# Tuning an antibody against a putative NADH dehydrogenase-like protein

The target is a putative NADH dehydrogenase-like protein from Candidatus Promineifilum, possibly just one domain of it.

Target sequence: MNGPNYLERAETILAQWLGELTRPQANRINVAIEAADLLPAIHALVDARWGYLAAITGLDPGEATGALWVLYHFAEGAAVVTLQVTVPREQPVVPTIRDLIPLAGIYEQELGEVLGVGISGAPVGGRLFLPDDWPDDVYPLRKEFQPA

Starting antibody Fv: VH: QVQLVQSGAEVKKPGSSVKVSCKASGGTFSFGYLSWVRQAPGQGLEWMGWINLVFGYPNYAQKFQGRVIITADESSNTAYMELNSLKSEDTAVYYCAKPLEIQNDDGTITYLFPPGIWGQGTMVTVSS VL: DIVLTQTPLSLPVSLGDQASISCRSSQSLLTSTGNSYLHWYLQKPGQSPKLLIYKASNRASGVPDRFSGSGSGTDFTLKISRVEAEDLGVYFCSQTTRGFPFTFGAGTKLELK

A model of the two together, with the target as the first chain:
Amino acid sequence: MNGPNYLERAETILAQWLGELTRPQANRINVAIEAADLLPAIHALVDARWGYLAAITGLDPGEATGALWVLYHFAEGAAVVTLQVTVPREQPVVPTIRDLIPLAGIYEQELGEVLGVGISGAPVGGRLFLPDDWPDDVYPLRKEFQPA
Amino acid sequence: QVQLVQSGAEVKKPGSSVKVSCKASGGTFSFGYLSWVRQAPGQGLEWMGWINLVFGYPNYAQKFQGRVIITADESSNTAYMELNSLKSEDTAVYYCAKPLEIQNDDGTITYLFPPGIWGQGTMVTVSS
Amino acid sequence: DIVLTQTPLSLPVSLGDQASISCRSSQSLLTSTGNSYLHWYLQKPGQSPKLLIYKASNRASGVPDRFSGSGSGTDFTLKISRVEAEDLGVYFCSQTTRGFPFTFGAGTKLELK
Repeated sequence: MNGPNYLERAETILAQWLGELTRPQANRINVAIEAADLLPAIHALVDARWGYLAAITGLDPGEATGALWVLYHFAEGAAVVTLQVTVPREQPVVPTIRDLIPLAGIYEQELGEVLGVGISGAPVGGRLFLPDDWPDDVYPLRKEFQPA
Repeated sequence: QVQLVQSGAEVKKPGSSVKVSCKASGGTFSFGYLSWVRQAPGQGLEWMGWINLVFGYPNYAQKFQGRVIITADESSNTAYMELNSLKSEDTAVYYCAKPLEIQNDDGTITYLFPPGIWGQGTMVTVSS
Repeated sequence: DIVLTQTPLSLPVSLGDQASISCRSSQSLLTSTGNSYLHWYLQKPGQSPKLLIYKASNRASGVPDRFSGSGSGTDFTLKISRVEAEDLGVYFCSQTTRGFPFTFGAGTKLELK
């Protein structure tokens, strides 16, 4: 049974930001994208009505890499497009996408609280996930974190 | 190893059109992209656009938008580039080219978008 | 559009010489993952371009180890440690950084003295 051409549509929409493309599964593509291109790329997906934002996840690949990864997962049917942004571990910042996708604000706040990723252009607010007395600058999803 | 074989040289008059073909052989097409690049005599290379070979979705450099049509025939593993309203400055060798494909240790393939495999080129001469 | 400026435009050599070709980009080609999407091609007379180096320093399959690439950001160099007759031709740098169009340098002709 032939499904819709969702991935090929996404590739066409994102074509100008492709430096390289990897297909980990037949229904998935991962696109490495620069933080400066994130808003234009998401704007293009939204304008084309390609899928919906299913999640934003943060990943610490380890201190030796000097980086953190922020993954923006978009889904259409069974197809998944992941935009991977790599940010410096010491000053990890991505732009807010909440003006394009209001639900993203919740995911973005989680990144800031648990991984220490800064969200430029986002309002400053109270915590949603960690307790109010949690120490500043202690991020439980980073590899160096050790519970007391 | 995939090879790209292009159609033969053409001589055209200003104002006419040319359609150059590029056939892939010697391998299996997977989902892939094909670029068109031209080279005027004694000059450098100029990227014109590309197409996804499976689904026929082209993207064009803005310079050529409105004059170039890039298409593909999945069943024959052949892509086409048509350039309309030819001028003398369109005299060039026209190349098709595929991205570099790198097989990763886990069996997946990474496509790098510098052209890695080039056709032999098609000379198009525009003269009155 | 990103402009790539190659120097020299012509490089006369004797066989066995070391050769060095420069490519300068009008804007940084460095990405956040540390890659620079700058590539090198050789075009021999009457032939199509052949990819030599991708992402600044990675040798394409089948390319002899006398070819090496270096550089990051805006300044890149291709070196040939011992020029052989089969190395004569025109060398182009190219970039595939962020968006269209992909662009090429004007070329450096490597030729016998």

The site spans a helix carrying the target's Glu8, Glu11 and Thr12, a loop from Ala15 to Gly19, a strand from Glu20 to Arg23, and neighbors such as Glu34 and Thr86. Numbering is sequential along each chain. Antibody residues are labeled heavy-chain or light-chain, and all others belong to the target.

Every structure and outcome here is computed from a model of the interface, not measured. The starting antibody, which the model cannot place reliably on the target, is the first running best.

## Mutant 1

Changing heavy-chain phenylalanine 31 to asparagine and asparagine 59 to threonine is predicted to be harmless but brings no gain. Neither new residue, in CDR-H1 and CDR-H2 respectively, holds a lasting contact with the target. The running best stays.

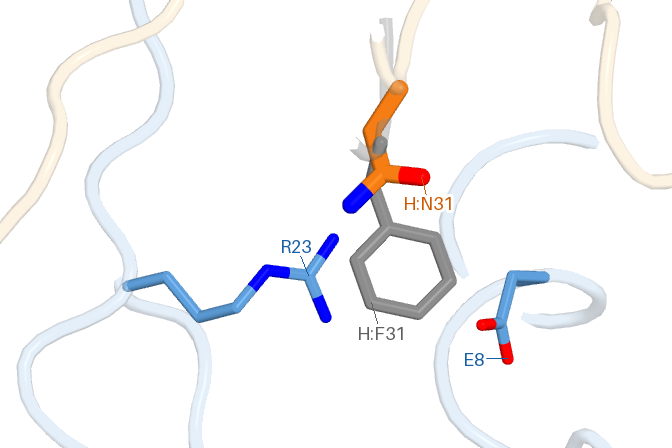
Heavy-chain phenylalanine 31 to asparagine, with the old side chain gray, the new one orange and the target's Glu8 and Arg23 blue. Here and below, any dashes link polar atoms that lie close in one sampled model; some don't hold up in repeat predictions, and the text doesn't count them.

## Mutant 2

With heavy-chain tyrosine 57 changed to phenylalanine and light-chain threonine 31 to asparagine, predicted affinity falls. CDR-H2 loses a hydroxyl and CDR-L1 gains an amide, but without a dependable binding geometry, no contact explains the drop.

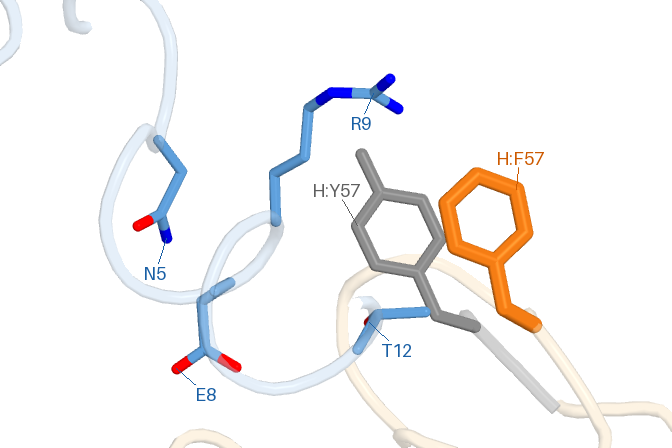
Heavy-chain tyrosine 57 to phenylalanine, with Asn5, Glu8, Arg9 and Thr12.

## Mutant 3

Mutating light-chain phenylalanine 100 to threonine is predicted to be harmful. Placement remains uncertain, so it is only an inference that this CDR-L3 position needs its large nonpolar ring.

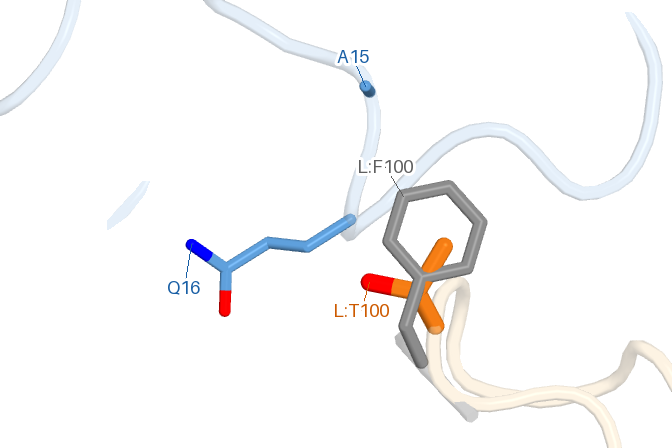
Light-chain phenylalanine 100 to threonine, with Ala15 and Gln16.

## Mutant 4

Light-chain serine 32 to proline, together with phenylalanine 100 to leucine, is predicted to be damaging. Proline strips CDR-L1 of a hydroxyl and a backbone NH, while leucine keeps CDR-L3 nonpolar without a ring. The complex is too uncertain to implicate either.

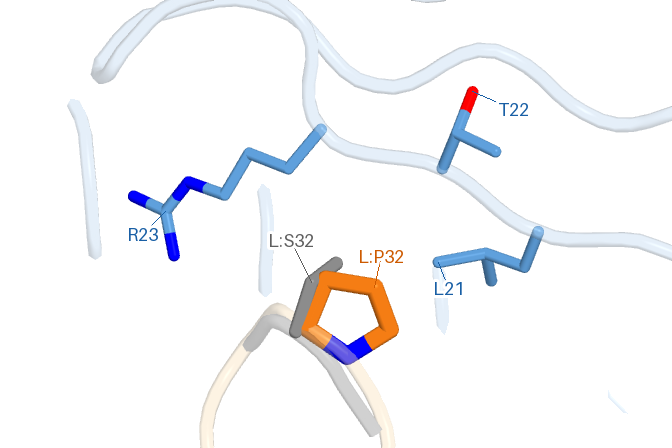
Light-chain serine 32 to proline, with Leu21, Thr22 and Arg23 and the old binder superposed on the new pose.

## Mutant 5

Pairing heavy-chain phenylalanine 55 to asparagine with light-chain threonine 31 to asparagine lowers predicted affinity. CDR-H2 trades a hydrophobic ring for a small amide, but there are no trustworthy contacts to interpret. The light-chain mutation, shared with mutant 2, is never tested alone.

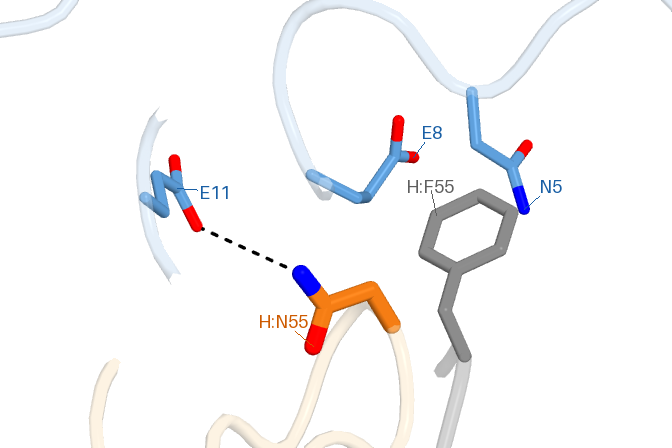
Heavy-chain phenylalanine 55 to asparagine, with Asn5, Glu8 and Glu11.

## Mutant 6

When light-chain glycine 99 becomes leucine, predicted affinity falls. Glycine permits backbone angles that leucine resists, which might matter in CDR-L3, though the unsettled model cannot confirm this. The starting antibody is still the running best.

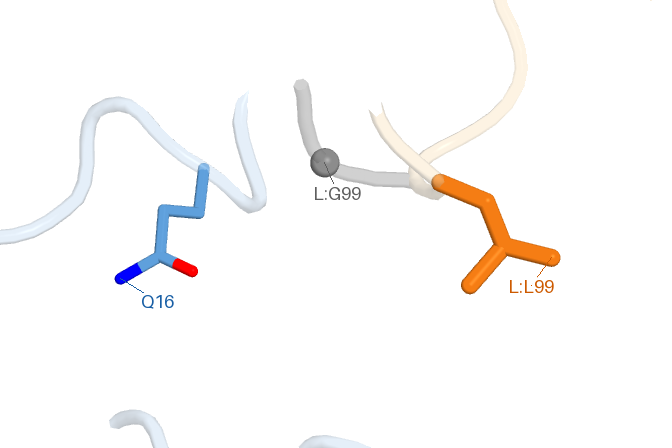
Light-chain glycine 99 to leucine, with Gln16.

## Mutant 7

Changing heavy-chain tyrosine 111 to isoleucine and phenylalanine 113 to tyrosine is predicted to be advantageous. The antibody now docks convincingly, with CDR-H3 along the target's strand. Heavy-chain Ile111 makes a backbone-to-backbone hydrogen bond with Leu21 and rests against Leu21 and Arg23. Heavy-chain Tyr113 covers Leu18 and Gly19 and hydrogen-bonds to Glu11.

Branched isoleucine suits an extended backbone, and tyrosine's hydroxyl offers a carboxylate the donor that phenylalanine lacks. Either could contribute, and both carry forward in the new running best.

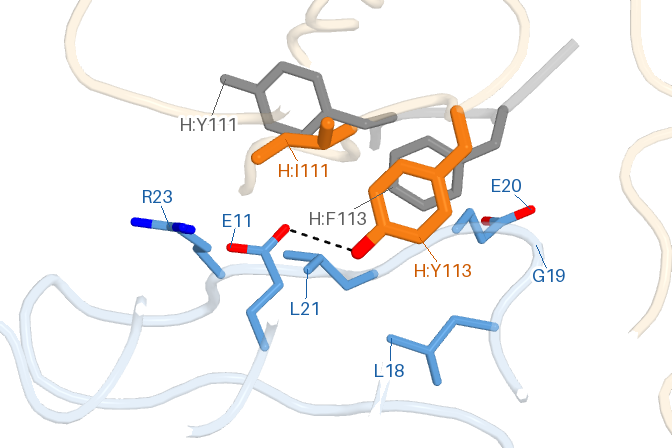
Heavy-chain tyrosine 111 to isoleucine and phenylalanine 113 to tyrosine, with Glu11, Leu18, Gly19, Glu20, Leu21 and Arg23.

## Mutant 8

Predicted affinity falls sharply with heavy-chain isoleucine 111 to leucine and leucine 112 to lysine. The old residues lay against Leu21, Arg23 and Glu20, whereas the mutant has no reliable docking at all. Lysine might seem a natural partner for Glu20, but the two mutations together may unsettle the extended CDR-H3. Neither is kept.

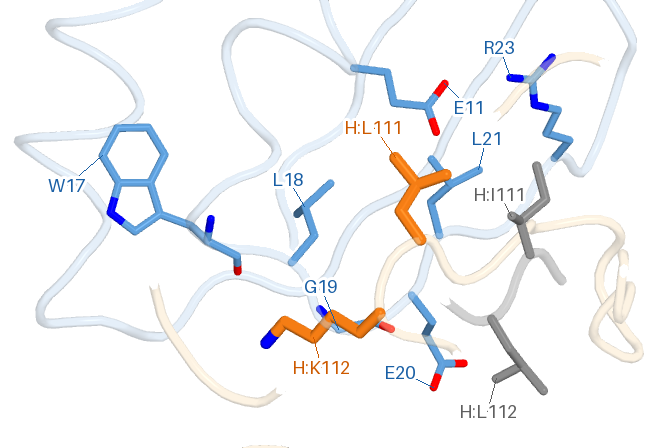
Heavy-chain isoleucine 111 to leucine and leucine 112 to lysine, superposed on the earlier design's pose, with Glu11, Trp17 through Leu21, and Arg23.

## Mutant 9

Heavy-chain asparagine 52 to histidine raises predicted affinity greatly. In CDR-H2, asparagine only grazed Glu8 and Thr12. Histidine lies against Glu8, Glu11 and Thr12, and hydrogen-bonds to Glu11 and the backbone of Glu8. Its ring probably suits this acidic helix by combining a broad surface with polar nitrogens.

Elsewhere, heavy-chain Phe31 reaches Ile29, the heavy-chain Gly32 backbone bonds to Glu11, and light-chain Ser32 meets Thr86. Heavy-chain Trp50 leaves Ala15 and light-chain Arg98 leaves Glu34. This mutant becomes the running best.

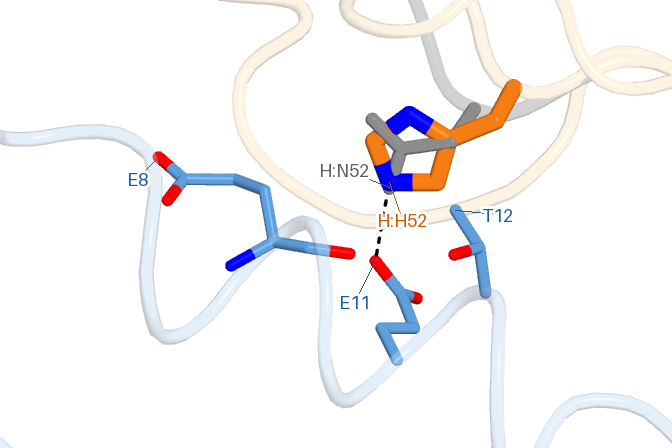
Heavy-chain asparagine 52 to histidine, with Glu8, Glu11 and Thr12.

## Mutant 10

Combining heavy-chain valine 54 to threonine with isoleucine 111 to methionine is predicted to be very harmful. Threonine hydrogen-bonds to Glu8, which valine only brushed. Methionine keeps the backbone bond to Leu21 but loses isoleucine's packing there. Heavy-chain Phe31 also parts from Leu7 and Ile29, and heavy-chain Gly32 from Glu11. One added hydrogen bond apparently cannot offset these losses, so the running best stands.

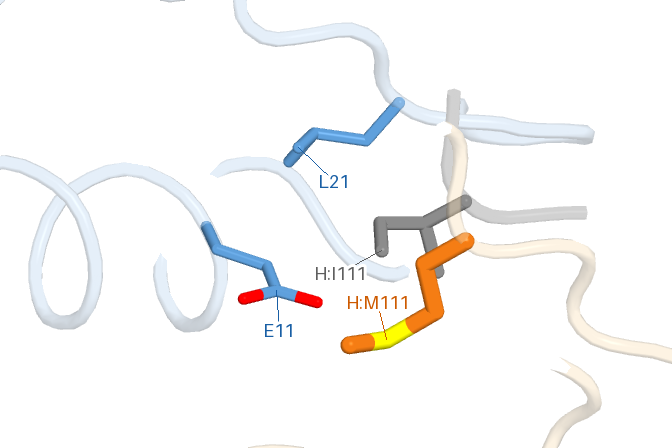
Heavy-chain isoleucine 111 to methionine, with Glu11 and Leu21.

## Mutant 11

Predicted affinity falls when heavy-chain tyrosine 33 becomes valine. In CDR-H1, tyrosine covered Glu11 and Ala15, while the shorter valine scarcely reaches Glu11. Heavy-chain Phe31 also loses Leu7, Glu8 and Arg23.

New contacts from heavy-chain Trp50 to Ala15, and from light-chain Thr31 and Arg98 to Glu34, do not compensate. The ring seems to help seat CDR-H1 on the helix, and it stays.

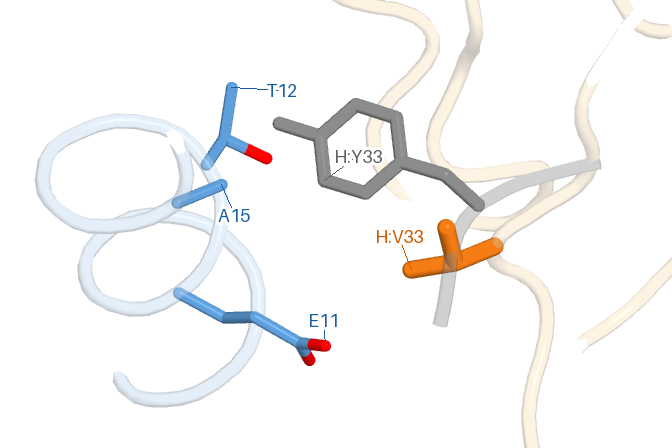
Heavy-chain tyrosine 33 to valine, with Glu11, Thr12 and Ala15.

## Mutant 12

Returning heavy-chain histidine 52 to asparagine while changing light-chain phenylalanine 102 to isoleucine is predicted to be severely damaging. Asparagine hydrogen-bonds to Thr12 and the Glu8 backbone, but lacks histidine's packing and its bond to Glu11. Neither light-chain residue consistently touches the target.

Heavy-chain Tyr33 and Trp50 gain contacts, while heavy-chain Phe31 loses Leu7 and Ile29 and heavy-chain Gly32 loses Glu11. Mutant 9 points to the missing histidine, although an indirect light-chain effect remains possible. The pair is discarded.

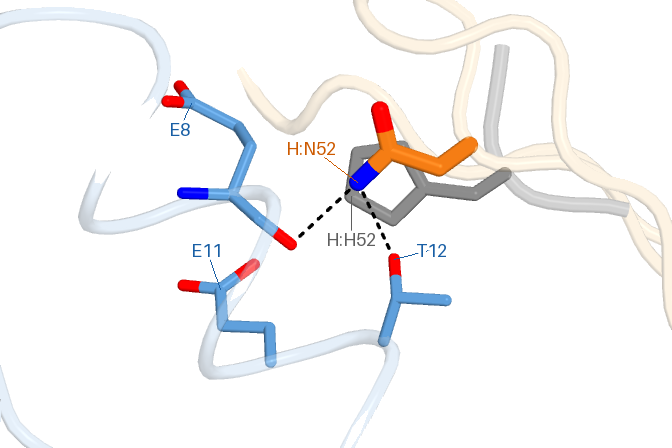
Heavy-chain histidine 52 to asparagine, with Glu8, Glu11 and Thr12.

## Mutant 13

With heavy-chain valine 54 changed to aspartate, predicted affinity falls steeply. Valine lightly touched Asn5 and Glu8, whereas aspartate presses a negative charge against Glu8. The CDR-H1 contacts lost in mutant 10 vanish again, despite light-chain Arg98 reaching Trp17 and Glu34.

Repulsion probably contributes. Since neutral threonine also appeared in a much poorer mutant, the position may prefer a nonpolar group more generally. Valine stays.

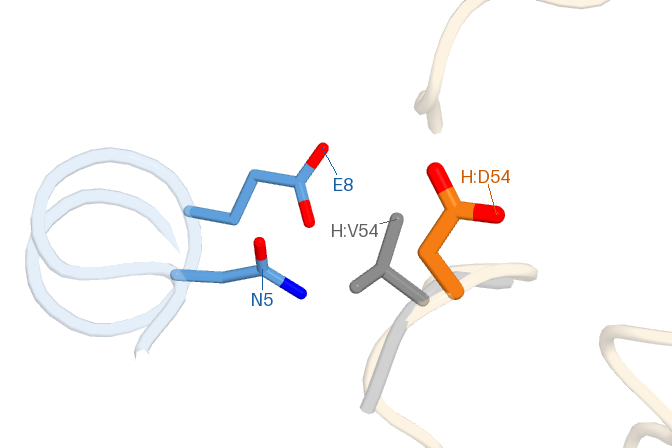
Heavy-chain valine 54 to aspartate, with Asn5 and Glu8.

## Mutant 14

Heavy-chain phenylalanine 55 to leucine, with light-chain threonine 96 to serine, is predicted to be helpful. Leucine sits against the same Asn5, Glu8, Arg9 and Thr12 as phenylalanine, so a ring seems unnecessary here. In CDR-L3, threonine skimmed Leu18 and Gly19, and serine skims only Gly19. Light-chain Tyr37 loses its contact with Gly19.

These contacts do not explain the gain, and neither mutation can take sole credit. Both join the running best.

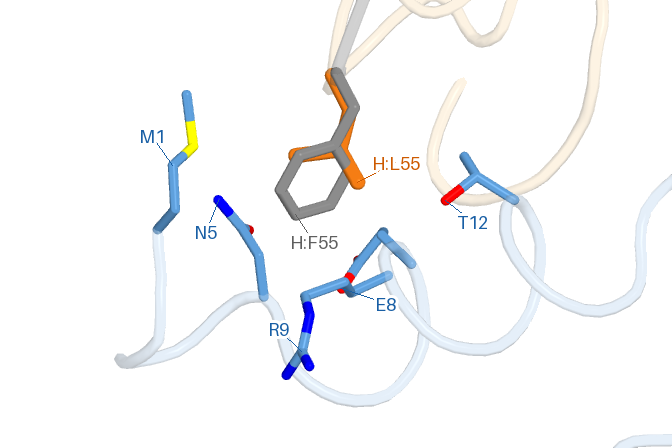
Heavy-chain phenylalanine 55 to leucine, with Met1, Asn5, Glu8, Arg9 and Thr12.

## Mutant 15

Changing heavy-chain histidine 52 to asparagine and light-chain threonine 33 to alanine lowers predicted affinity. Asparagine keeps a hydrogen bond to Glu11 but packs only against Thr12, suggesting that histidine's wider coverage matters beyond that bond. In CDR-L1, threonine was only marginally near Ala32 and Thr86, and alanine retains a faint contact with Thr86. The running best is unchanged.

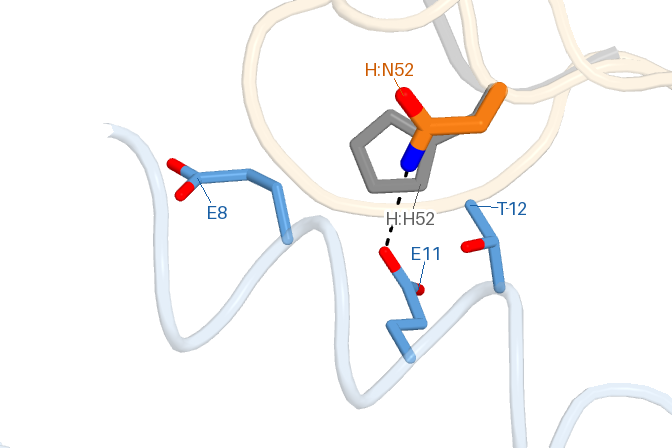
Heavy-chain histidine 52 to asparagine, with Glu8, Glu11 and Thr12.

## Mutant 16

Heavy-chain histidine 52 to asparagine, alongside light-chain phenylalanine 100 to threonine, is predicted to be highly damaging. Asparagine hardly engages the helix. Threonine gains a backbone-to-backbone hydrogen bond with Gln16 but gives up phenylalanine's packing on Ala15 and Gln16.

Heavy-chain Phe31 loses Leu7 and heavy-chain Leu55 loses Thr12, while light-chain Tyr37 regains Gly19. Mutants 3 and 9 each favor one of the rings removed here, so both losses plausibly count.

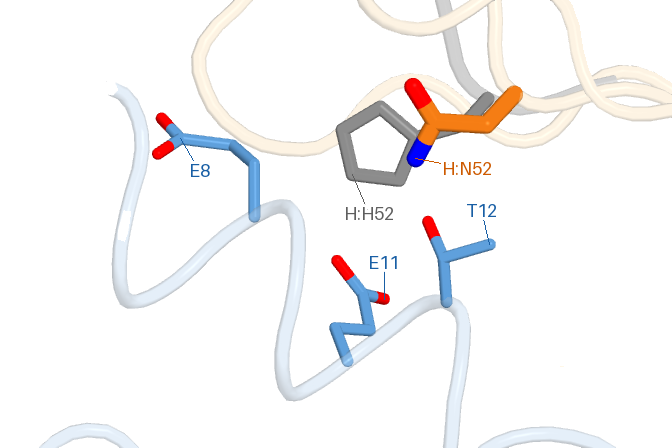
Heavy-chain histidine 52 to asparagine, with Glu8, Glu11 and Thr12.

## The resulting antibody

Mutant 14 is the best overall, with a confidently modeled interface and predicted affinity far above the start. It carries heavy-chain His52, Leu55, Ile111 and Tyr113, plus light-chain Ser96.

Final sequences: VH: QVQLVQSGAEVKKPGSSVKVSCKASGGTFSFGYLSWVRQAPGQGLEWMGWIHLVLGYPNYAQKFQGRVIITADESSNTAYMELNSLKSEDTAVYYCAKPLEIQNDDGTITILYPPGIWGQGTMVTVSS VL: DIVLTQTPLSLPVSLGDQASISCRSSQSLLTSTGNSYLHWYLQKPGQSPKLLIYKASNRASGVPDRFSGSGSGTDFTLKISRVEAEDLGVYFCSQSTRGFPFTFGAGTKLELK

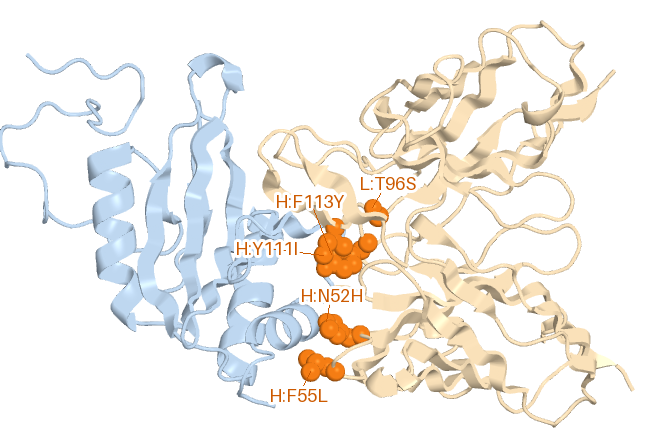
The whole final complex, with the target pale blue, the antibody pale orange and the mutated side chains as orange spheres.

## What this target wants

On the helix, the predictions favor hydrogen-bond donors around Glu11, supplied by heavy-chain His52, Tyr113 and the Gly32 backbone. They also favor broad packing, with a ring at heavy-chain 33 and, less certainly, nonpolar side chains at heavy-chain 54 and 55. Heavy-chain Phe31 contacts Leu7 and Ile29, and several of the poorest mutants lose that hold.

Along the strand, the favored CDR-H3 pairs backbone to backbone, with heavy-chain Ile109, Ile111 and Tyr113 bonding to Arg23, Leu21 and Gly19. Isoleucine is the best-supported choice at heavy-chain 111, though it is never varied alone.

At the rim, light-chain Phe100 covers Ala15 and Gln16, and a ring is preferred there. Light-chain Ser32 and Tyr37 hydrogen-bond to Glu34 and Glu20, while light-chain Lys55 and Arg98 form salt bridges with Glu20 and Asp37. These polar contacts are not individually tested.

The predictions argue against a negative charge beside Glu8, against shrinking the rings at heavy-chain 33 and 52 or light-chain 100, and against gaining a lone hydrogen bond at the cost of packing.